Mutations in a nanobody designed against a DUF411 domain-containing protein

The surface that the nanobody covered on its target, a DUF411 domain-containing protein, took in several strands, a loop and part of a helix, and mixed hydrophobic side chains with basic ones. Every structure and every effect on binding described here came from a predictive model's assessment of the interface, and none was measured.

Target sequence: MINKYLKIAVVMLLSPAFANANEHNHADNHDVTPLELIVYKTPTCGCCKKWITHIEDKGIVAHSKDFRNIGNIKTKYGIKPNYRSCHTAVSRNGFAFEGHIPAKFIQQFLSEEHPNAIGLSVPAMPVGSPGMEVDDRFMPYNVLILFKDGTSKVYAKVKTYEEQF

Starting nanobody sequence: EVQLVESGGGLVQTGDSLRLSCAASGSIFSRYPTAWFRQAPGKQRELVARVLATGTTIYADFAKVRFTISRDTAKQTVYLQMSSLRPEDTAVYYCAVDFFLDDYWGQGTQVTVSS

Predicted complex (target, then binder):
């Protein structure tokens, strides 16, 4: 049985005798599967498309799903109105990434353990965030970590355009 | 193709306990978030409990005290242990898997709690 959503099989270099040579590395390289996100957006969201380009440039595989209204998706993932943005990305293990979050923080978050967390948010659409570039303008903003009890904390402060990369 | 089969529903009395099971074909529950939802007659489907792939559990407010979601990855089964059942818990209970690109739902199992 082939799973439609099957992750990329990691090819191992240890032995040609392995039928699915998927395993062992000689350099401690462990199951390096590309991060995949589903990105829920409206069909006409230009800044969402630009954000997708940003995360793809950083090695994330994006699967967009277009709906006329994604408010129900935000509610399903527990994202309260004051943390919302134009798009909602979700990881395979169920975390939500709301808005124009720099890819490096998504990758960092997923490599860490965050009890009771539901994900990250950059509320609204700060000018200069990934996908929201307007000339050379930049509005400093915070990346928030969201918790299942509805609280949040600052996960990272983004003070300059360059800190997003 | 993934199949989800709920079982364990039935008619019970107020105060009783029930354990719902959701069995999957294949190695699903250690890899994907899973949830129980319920739908009472005339009402919208609502979340009961969710377990992320990481094992983090999330409960609706009405379920926090009386219900427990758990999983047995060796048996590819997710459970909903319900205790202190009340008539308002009467509903069809659905197992759902967030299969990443698609949501997949079981057929549901009826729970009826009599006075």
């Amino acid at each position: 049985m082939i799973n439609k959503y099957l992750k990329i099989a990691v090819v191992m270099l240890l032995s040609p005798a392995f039928a699915n040579a998927n395993e062992h590395n000689h350099a401690d390289n462990h199951d390096v599967t590309p991060l995949e996100l589903i990105v829920y957006k409206t069909p006409t969201c230009g800044c969402c498309k630009k954000w997708i380009t940003h995360i793809e440039d950083k090695g994330i595989v994006a699967h967009s799903k277009d709906f006329r209204n994604i408010g129900n998706i935000k509610t399903k993932y527990g994202i309260k109105p004051n943390y919302r943005s134009c798009h909602t990305a979700v990881s395979r293990n169920g975390f939500a990434f709301e808005g124009h979050i720099p890819a490096k923080f998504i990758q960092q978050f997923l490599s860490e353990e965050h009890p009771n967390a539901i994900g990250l948010s950059v509320p609204a659409m700060p000018v200069g965030s990934p996908g929201m570039e307007v000339d050379d303008r930049f509005m400093p903003y915070n990346v928030l970590i969201l918790f299942k009890d509805g609280t949040s904390k600052v996960y990272a402060k983004v003070k300059t355009y360059e800190e997003q990369f | 193709e993934v199949q989800l089969v709920e079982s364990g529903g039935g008619l019970v009395q107020t105060g009783d306990s029930l354990r719902l099971s959701c069995a999957a074909s294949g190695s699903i529950f250690s890899r994907y978030p899973t949830a129980w939802f319920r739908q009472a007659p005339g009402k919208q489907r609502e979340l009961v409990a969710r377990v992320l792939a990481t094992g983090t559990t999330i409960y609706a407010d009405f379920a926090k005290v009386r219900f427990t979601i758990s999983r047995d990855t060796a048996k590819q089964t997710v459970y909903l242990q319900m205790s202190s059942l009340r008539p308002e818990d009467t509903a069809v209970y659905y197992c759902a898997v967030d299969f990443f690109l698609d949501d997949y739902w079981g057929q549901g199992t009826q729970v009826t709690v009599s006075s």

Residues are numbered sequentially along each chain, not by an antibody scheme. In the starting model, the nanobody's CDR1 lay against the target's loop residues Arg92 and Asn93. CDR2 covered target Asn93, Gly94, Phe95 and Ile118, while CDR3 reached the strands bearing Glu36, Leu37, Ile38, His63 and Lys65. Both CDR2 and CDR3 met the target helix that carries Lys76 and Tyr77. All mutations were in the nanobody, and each candidate was built on and compared with the baseline, meaning the best design up to that point.

Leu52Ile, in CDR2, outperformed the starting design in silico by a wide margin and became the baseline. Leucine had rested on target Gly94, whereas isoleucine reached Phe95 as well. The pose shifted, nanobody Thr56 gained a hydrogen bond to the backbone of target Ala117, and nanobody Ile58 came to lie against target Tyr77. Isoleucine branches closer to the backbone than leucine does, and that shape may have seated the whole loop better on the target strand.

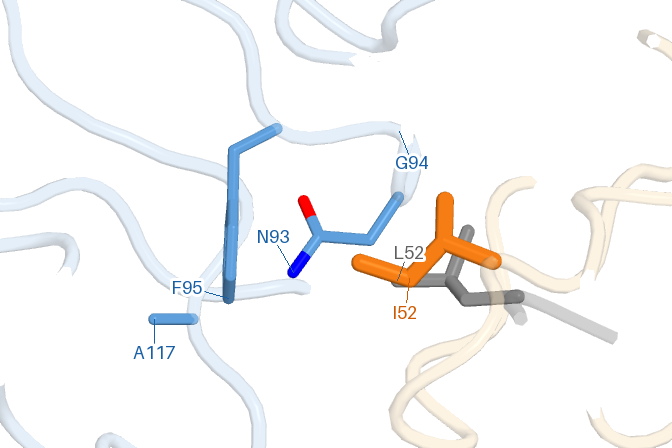
Leu52Ile is shown near target Asn93, Gly94, Phe95 and Ala117, with the old side chain in gray, the new one in orange and target residues in blue. Each close-up shows one of several predicted models, with close polar atoms joined by dashes; only those that persist from model to model count as bonds in the text.

The candidate Arg31Lys/Asp103Glu outperformed that baseline in silico, and both mutations were carried forward. Position 31, in CDR1, made no stable contact with the target as either residue. In CDR3, Asp103 had formed a salt bridge with target Lys76 in the starting model but only grazed it in the baseline. Glutamate, longer by one methylene group, restored the bridge as the pose moved again. Its extra reach was the likelier source of the gain, although neither mutation was tested alone.

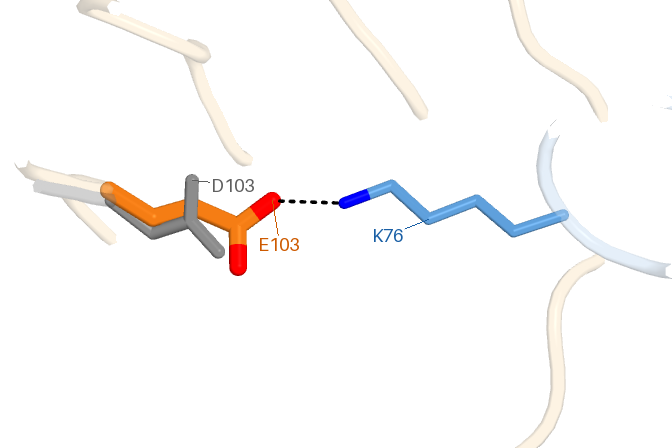
Asp103Glu is shown with target Lys76.

With Thr54Pro in CDR2, the design underperformed in silico and was set aside. Proline kept threonine's contact with target Phe95 and added one with Asn93, and nanobody Thr56 settled against target Ala117. These added contacts did not explain the decline. Proline restricts the backbone and lacks an amide hydrogen, which may have suited this turn poorly.

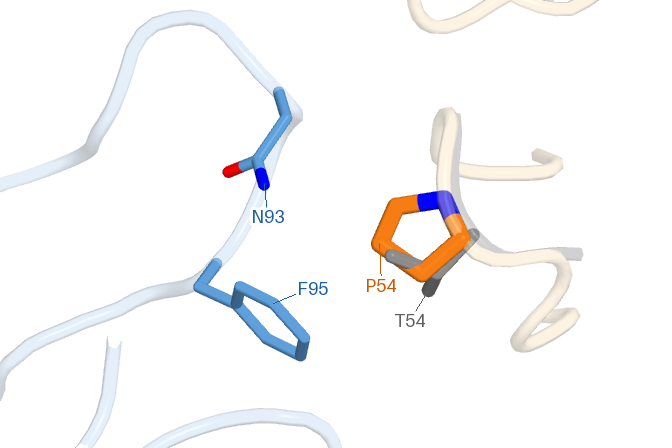
Thr54Pro is shown with target Asn93 and Phe95.

Pro33Gln/Thr54Gln underperformed heavily in silico. In CDR1, Pro33 had lain against target Asn93, and the glutamine instead formed a hydrogen bond to target Tyr77. Gln54 remained on target Phe95. In the altered pose, nanobody Arg50 no longer sat close to the like charge of target Lys76, but nanobody Asp98 lost its own hydrogen bond to Tyr77. Gln33 may have displaced a more useful partner of that tyrosine, though the cost could not be divided between the two mutations.

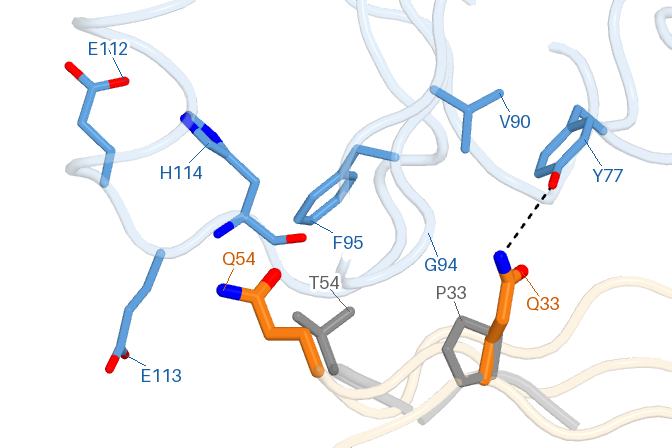
Pro33Gln/Thr54Gln is shown with target residues including Tyr77, Val90, Gly94 and Phe95.

A large drop in silico followed Asp98Tyr in CDR3, and the baseline stood. The aspartate had been hydrogen bonded to target Tyr77, while the mutant could not be placed on the target with confidence. A bulky, neutral ring was probably a poor substitute for a compact carboxylate next to the helix and its positively charged Lys76.

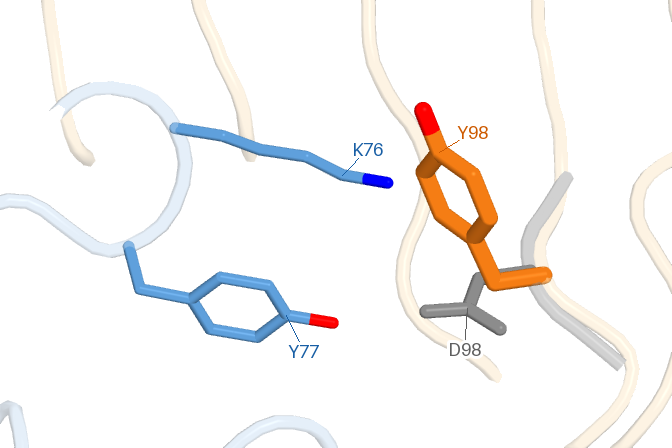
Asp98Tyr is shown with target Lys76 and Tyr77, with the variant laid onto the earlier design's pose.

Ile52Leu/Thr54Ser, which returned position 52 to its original residue, underperformed the baseline in silico. Leucine here touched both target Gly94 and Phe95, as isoleucine had, so reaching Phe95 was unlikely to be the whole of isoleucine's earlier advantage. Serine, lacking threonine's methyl group, made only marginal contact with Phe95. Either mutation could have loosened the fit of CDR2, and neither was kept.

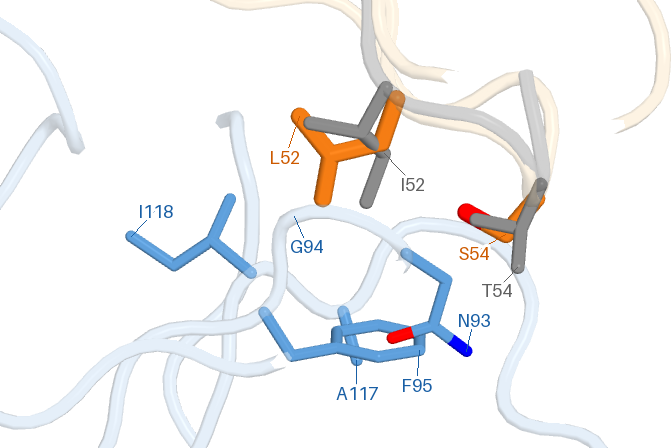
Ile52Leu/Thr54Ser is shown with target Asn93, Gly94, Phe95, Ala117 and Ile118.

The CDR2 candidate Arg50Tyr underperformed in silico by a wide margin. Arginine had lain against target Lys76 and Tyr77 and hydrogen bonded to the latter, while holding its positive charge close to the lysine's. Tyrosine retained the packing without the charge or the hydrogen bond. Nanobody Asp98 gained a salt bridge with Lys76 and nanobody Thr56 met target Ala117, but the pose shifted and Asp98 lost its hydrogen bond to Tyr77. The rigid ring may have fitted badly enough to outweigh any relief from charge repulsion.

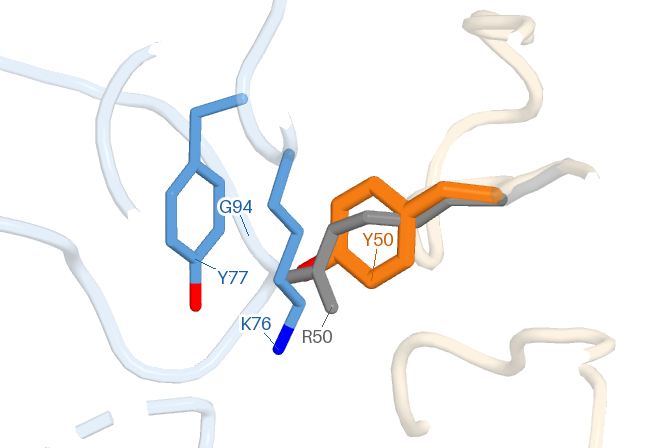
Arg50Tyr is shown with target Lys76, Tyr77 and Gly94, with the old binder laid onto the new pose.

Thr57Tyr, also in CDR2, fell far below the baseline in silico. Both the old and the new side chain merely brushed target Lys148, so the local contacts offered no explanation. Elsewhere, the hydrogen bond between nanobody Asp98 and target Tyr77 again disappeared, suggesting an indirect effect of the larger residue.

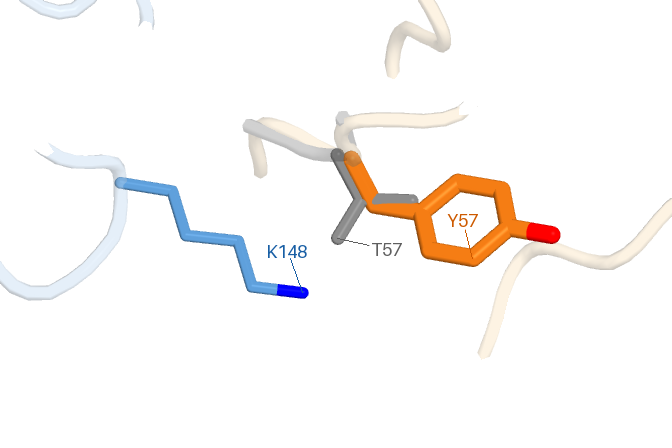
Thr57Tyr is shown with target Lys148.

The design carrying Phe100His in CDR3 underperformed severely in silico. Phenylalanine had nestled among target Glu36, Leu37, Ile38, His63, Ser91 and Arg92, the broadest footprint of any nanobody side chain. With histidine, no reliable pose emerged. The smaller, more polar ring was presumably less able to cover the hydrophobic parts of this site.

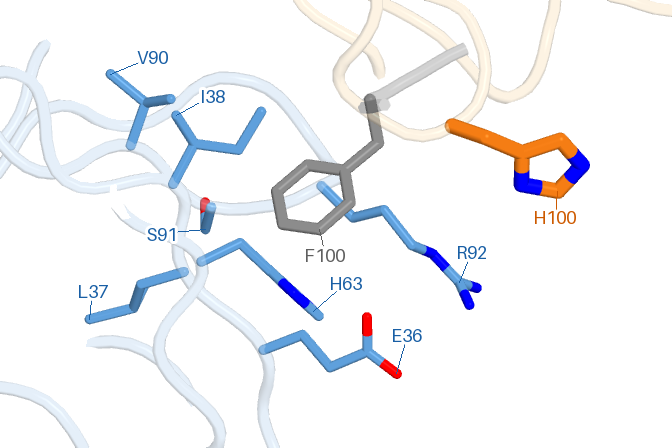
Phe100His is shown with target Glu36, Leu37, Ile38, His63, Val90, Ser91 and Arg92.

Asp98Thr left the candidate far behind the baseline in silico. The model could not settle on a pose, so there was no evidence that threonine could take over aspartate's hydrogen bond to target Tyr77. Because a small hydroxyl-bearing residue had now fared as poorly as a large one, the loss of the carboxylate was a better explanation than bulk alone.

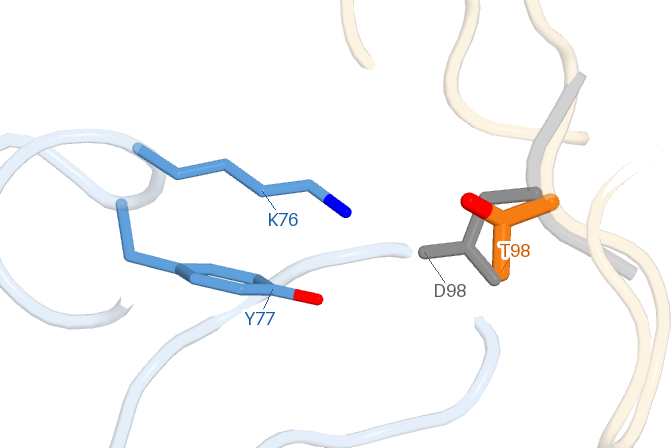
Asp98Thr is shown with target Lys76 and Tyr77, with the variant laid onto the earlier design's pose.

For Pro33His in CDR1, the result was marked underperformance in silico. Proline had sat against target Asn93, and the histidine variant had no trustworthy placement. Together with the earlier glutamine candidate, this suggested that a compact, rigid residue suited the position better than a longer polar one.

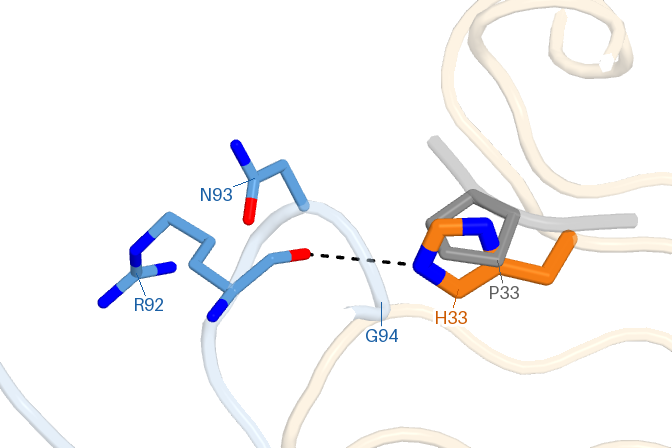
Pro33His is shown with target Arg92, Asn93 and Gly94.

Glu103Gly in CDR3 greatly underperformed the baseline in silico. It removed the side chain that formed a salt bridge with target Lys76, and the predicted complex became too uncertain to interpret. The loss of that charge pair was a plausible cause, although glycine may also have made the loop more flexible.

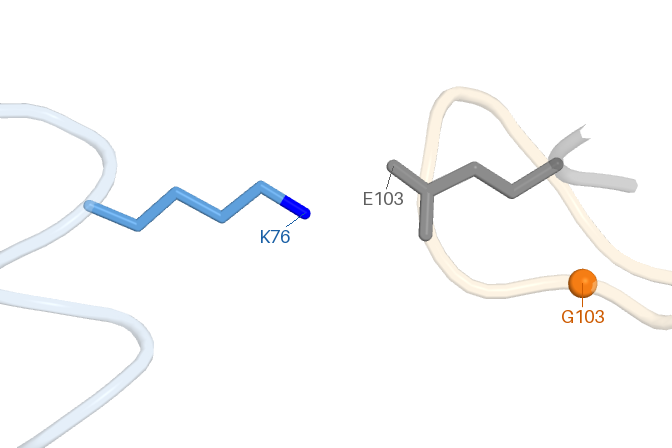
Glu103Gly is shown with target Lys76.

Arg50Leu in CDR2 outperformed the baseline in silico and replaced it. Leucine gave up arginine's hydrogen bond to target Tyr77 but still lay against both that residue and Lys76, now without a competing positive charge. Nanobody Asp98 gained a salt bridge with Lys76, as it had with tyrosine at position 50, and this time it also kept its hydrogen bond to Tyr77. The comparison suggested that removing the charge helped only when the replacement fitted without disturbing the pose.

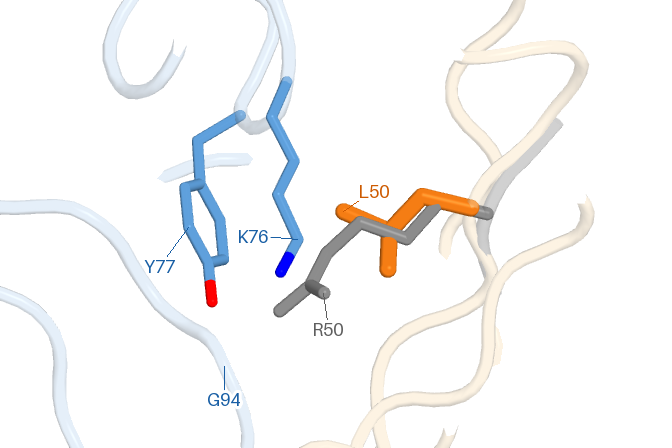
Arg50Leu is shown with target Lys76, Tyr77 and Gly94.

Against the new baseline, Ile58His/Leu101Trp underperformed sharply in silico. In CDR2, histidine exchanged isoleucine's packing on target Tyr77 and Ile118 for contact with Gly78 and a hydrogen bond to the backbone of Thr75. In CDR3, tryptophan preserved the backbone hydrogen bond to target Lys65 but lost leucine's contacts with Ile38 and His63. The pose changed, and nanobody Phe100 drew away from target Ser91. Lost hydrophobic packing probably drove the decline, but the share of each mutation was unresolved.

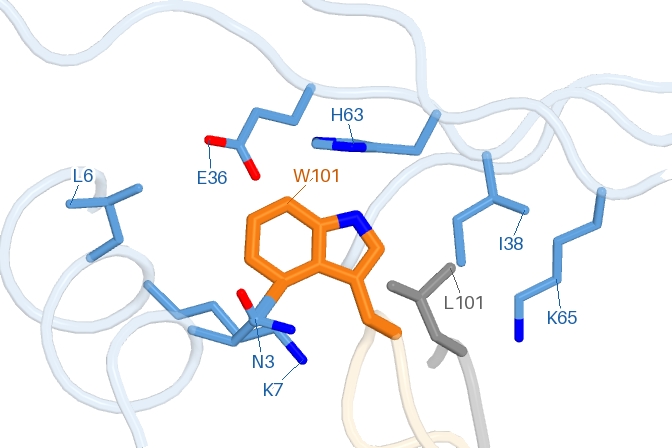
Leu101Trp is shown with target residues including Glu36, Ile38, His63 and Lys65.

Thr57Ser in CDR2 roughly matched the baseline in silico and was not adopted. Serine, like threonine, only skimmed target Lys148. The methyl group therefore seemed dispensable at a position that had not tolerated tyrosine.

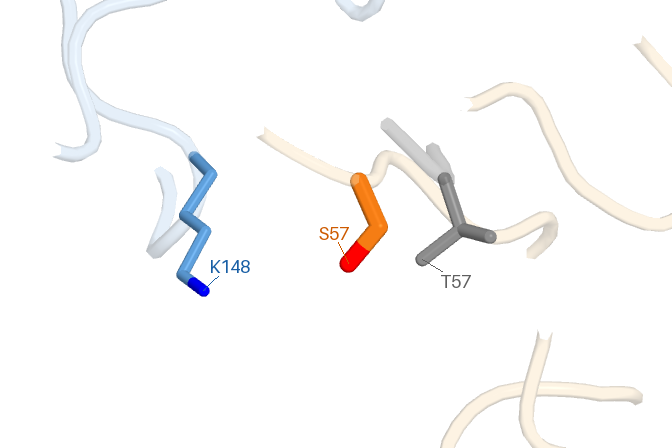
Thr57Ser is shown with target Lys148.

The best design overall carried Arg31Lys/Arg50Leu/Leu52Ile/Asp103Glu. It far outperformed the starting nanobody in silico, and its interface was predicted with confidence.

Final nanobody sequence: EVQLVESGGGLVQTGDSLRLSCAASGSIFSKYPTAWFRQAPGKQRELVALVIATGTTIYADFAKVRFTISRDTAKQTVYLQMSSLRPEDTAVYYCAVDFFLDEYWGQGTQVTVSS

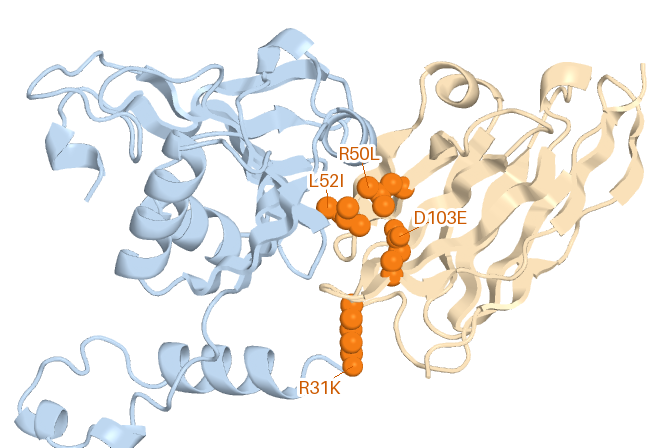
The whole final complex is shown with the target in pale blue, the binder in pale orange and the side chains that differ from the start as orange spheres.

Taken together, the predictions favored a binder that surrounded target Lys76 and Tyr77 with acidic and hydrophobic side chains. Nanobody Asp98 and Glu103 both paired with the lysine, Asp98 also hydrogen bonded to the tyrosine, and Leu50 packed against both residues, with framework Phe37 and Leu47 also touching the lysine. On the target strands around Ile38 and His63, the predictions favored a hydrophobic aromatic ring at nanobody position 100, with leucine beside it at 101. Along target Asn93 to Phe95, the preferred nanobody residues were compact Pro33 and the branched Ile52 and Thr54, while Ile58 covered target Tyr77 and Ile118. The support for Thr54 over serine or glutamine, and for Ile58 and Leu101, came only from paired mutations.

The predictions disfavored removing either carboxylate, placing arginine or tyrosine at nanobody position 50, and introducing proline at 54, a longer polar residue at 33 or histidine at 100. Position 57 was best left small. New contacts did not by themselves improve predicted binding, and every candidate that was seen to lose the hydrogen bond from nanobody Asp98 to target Tyr77 fell far behind its baseline.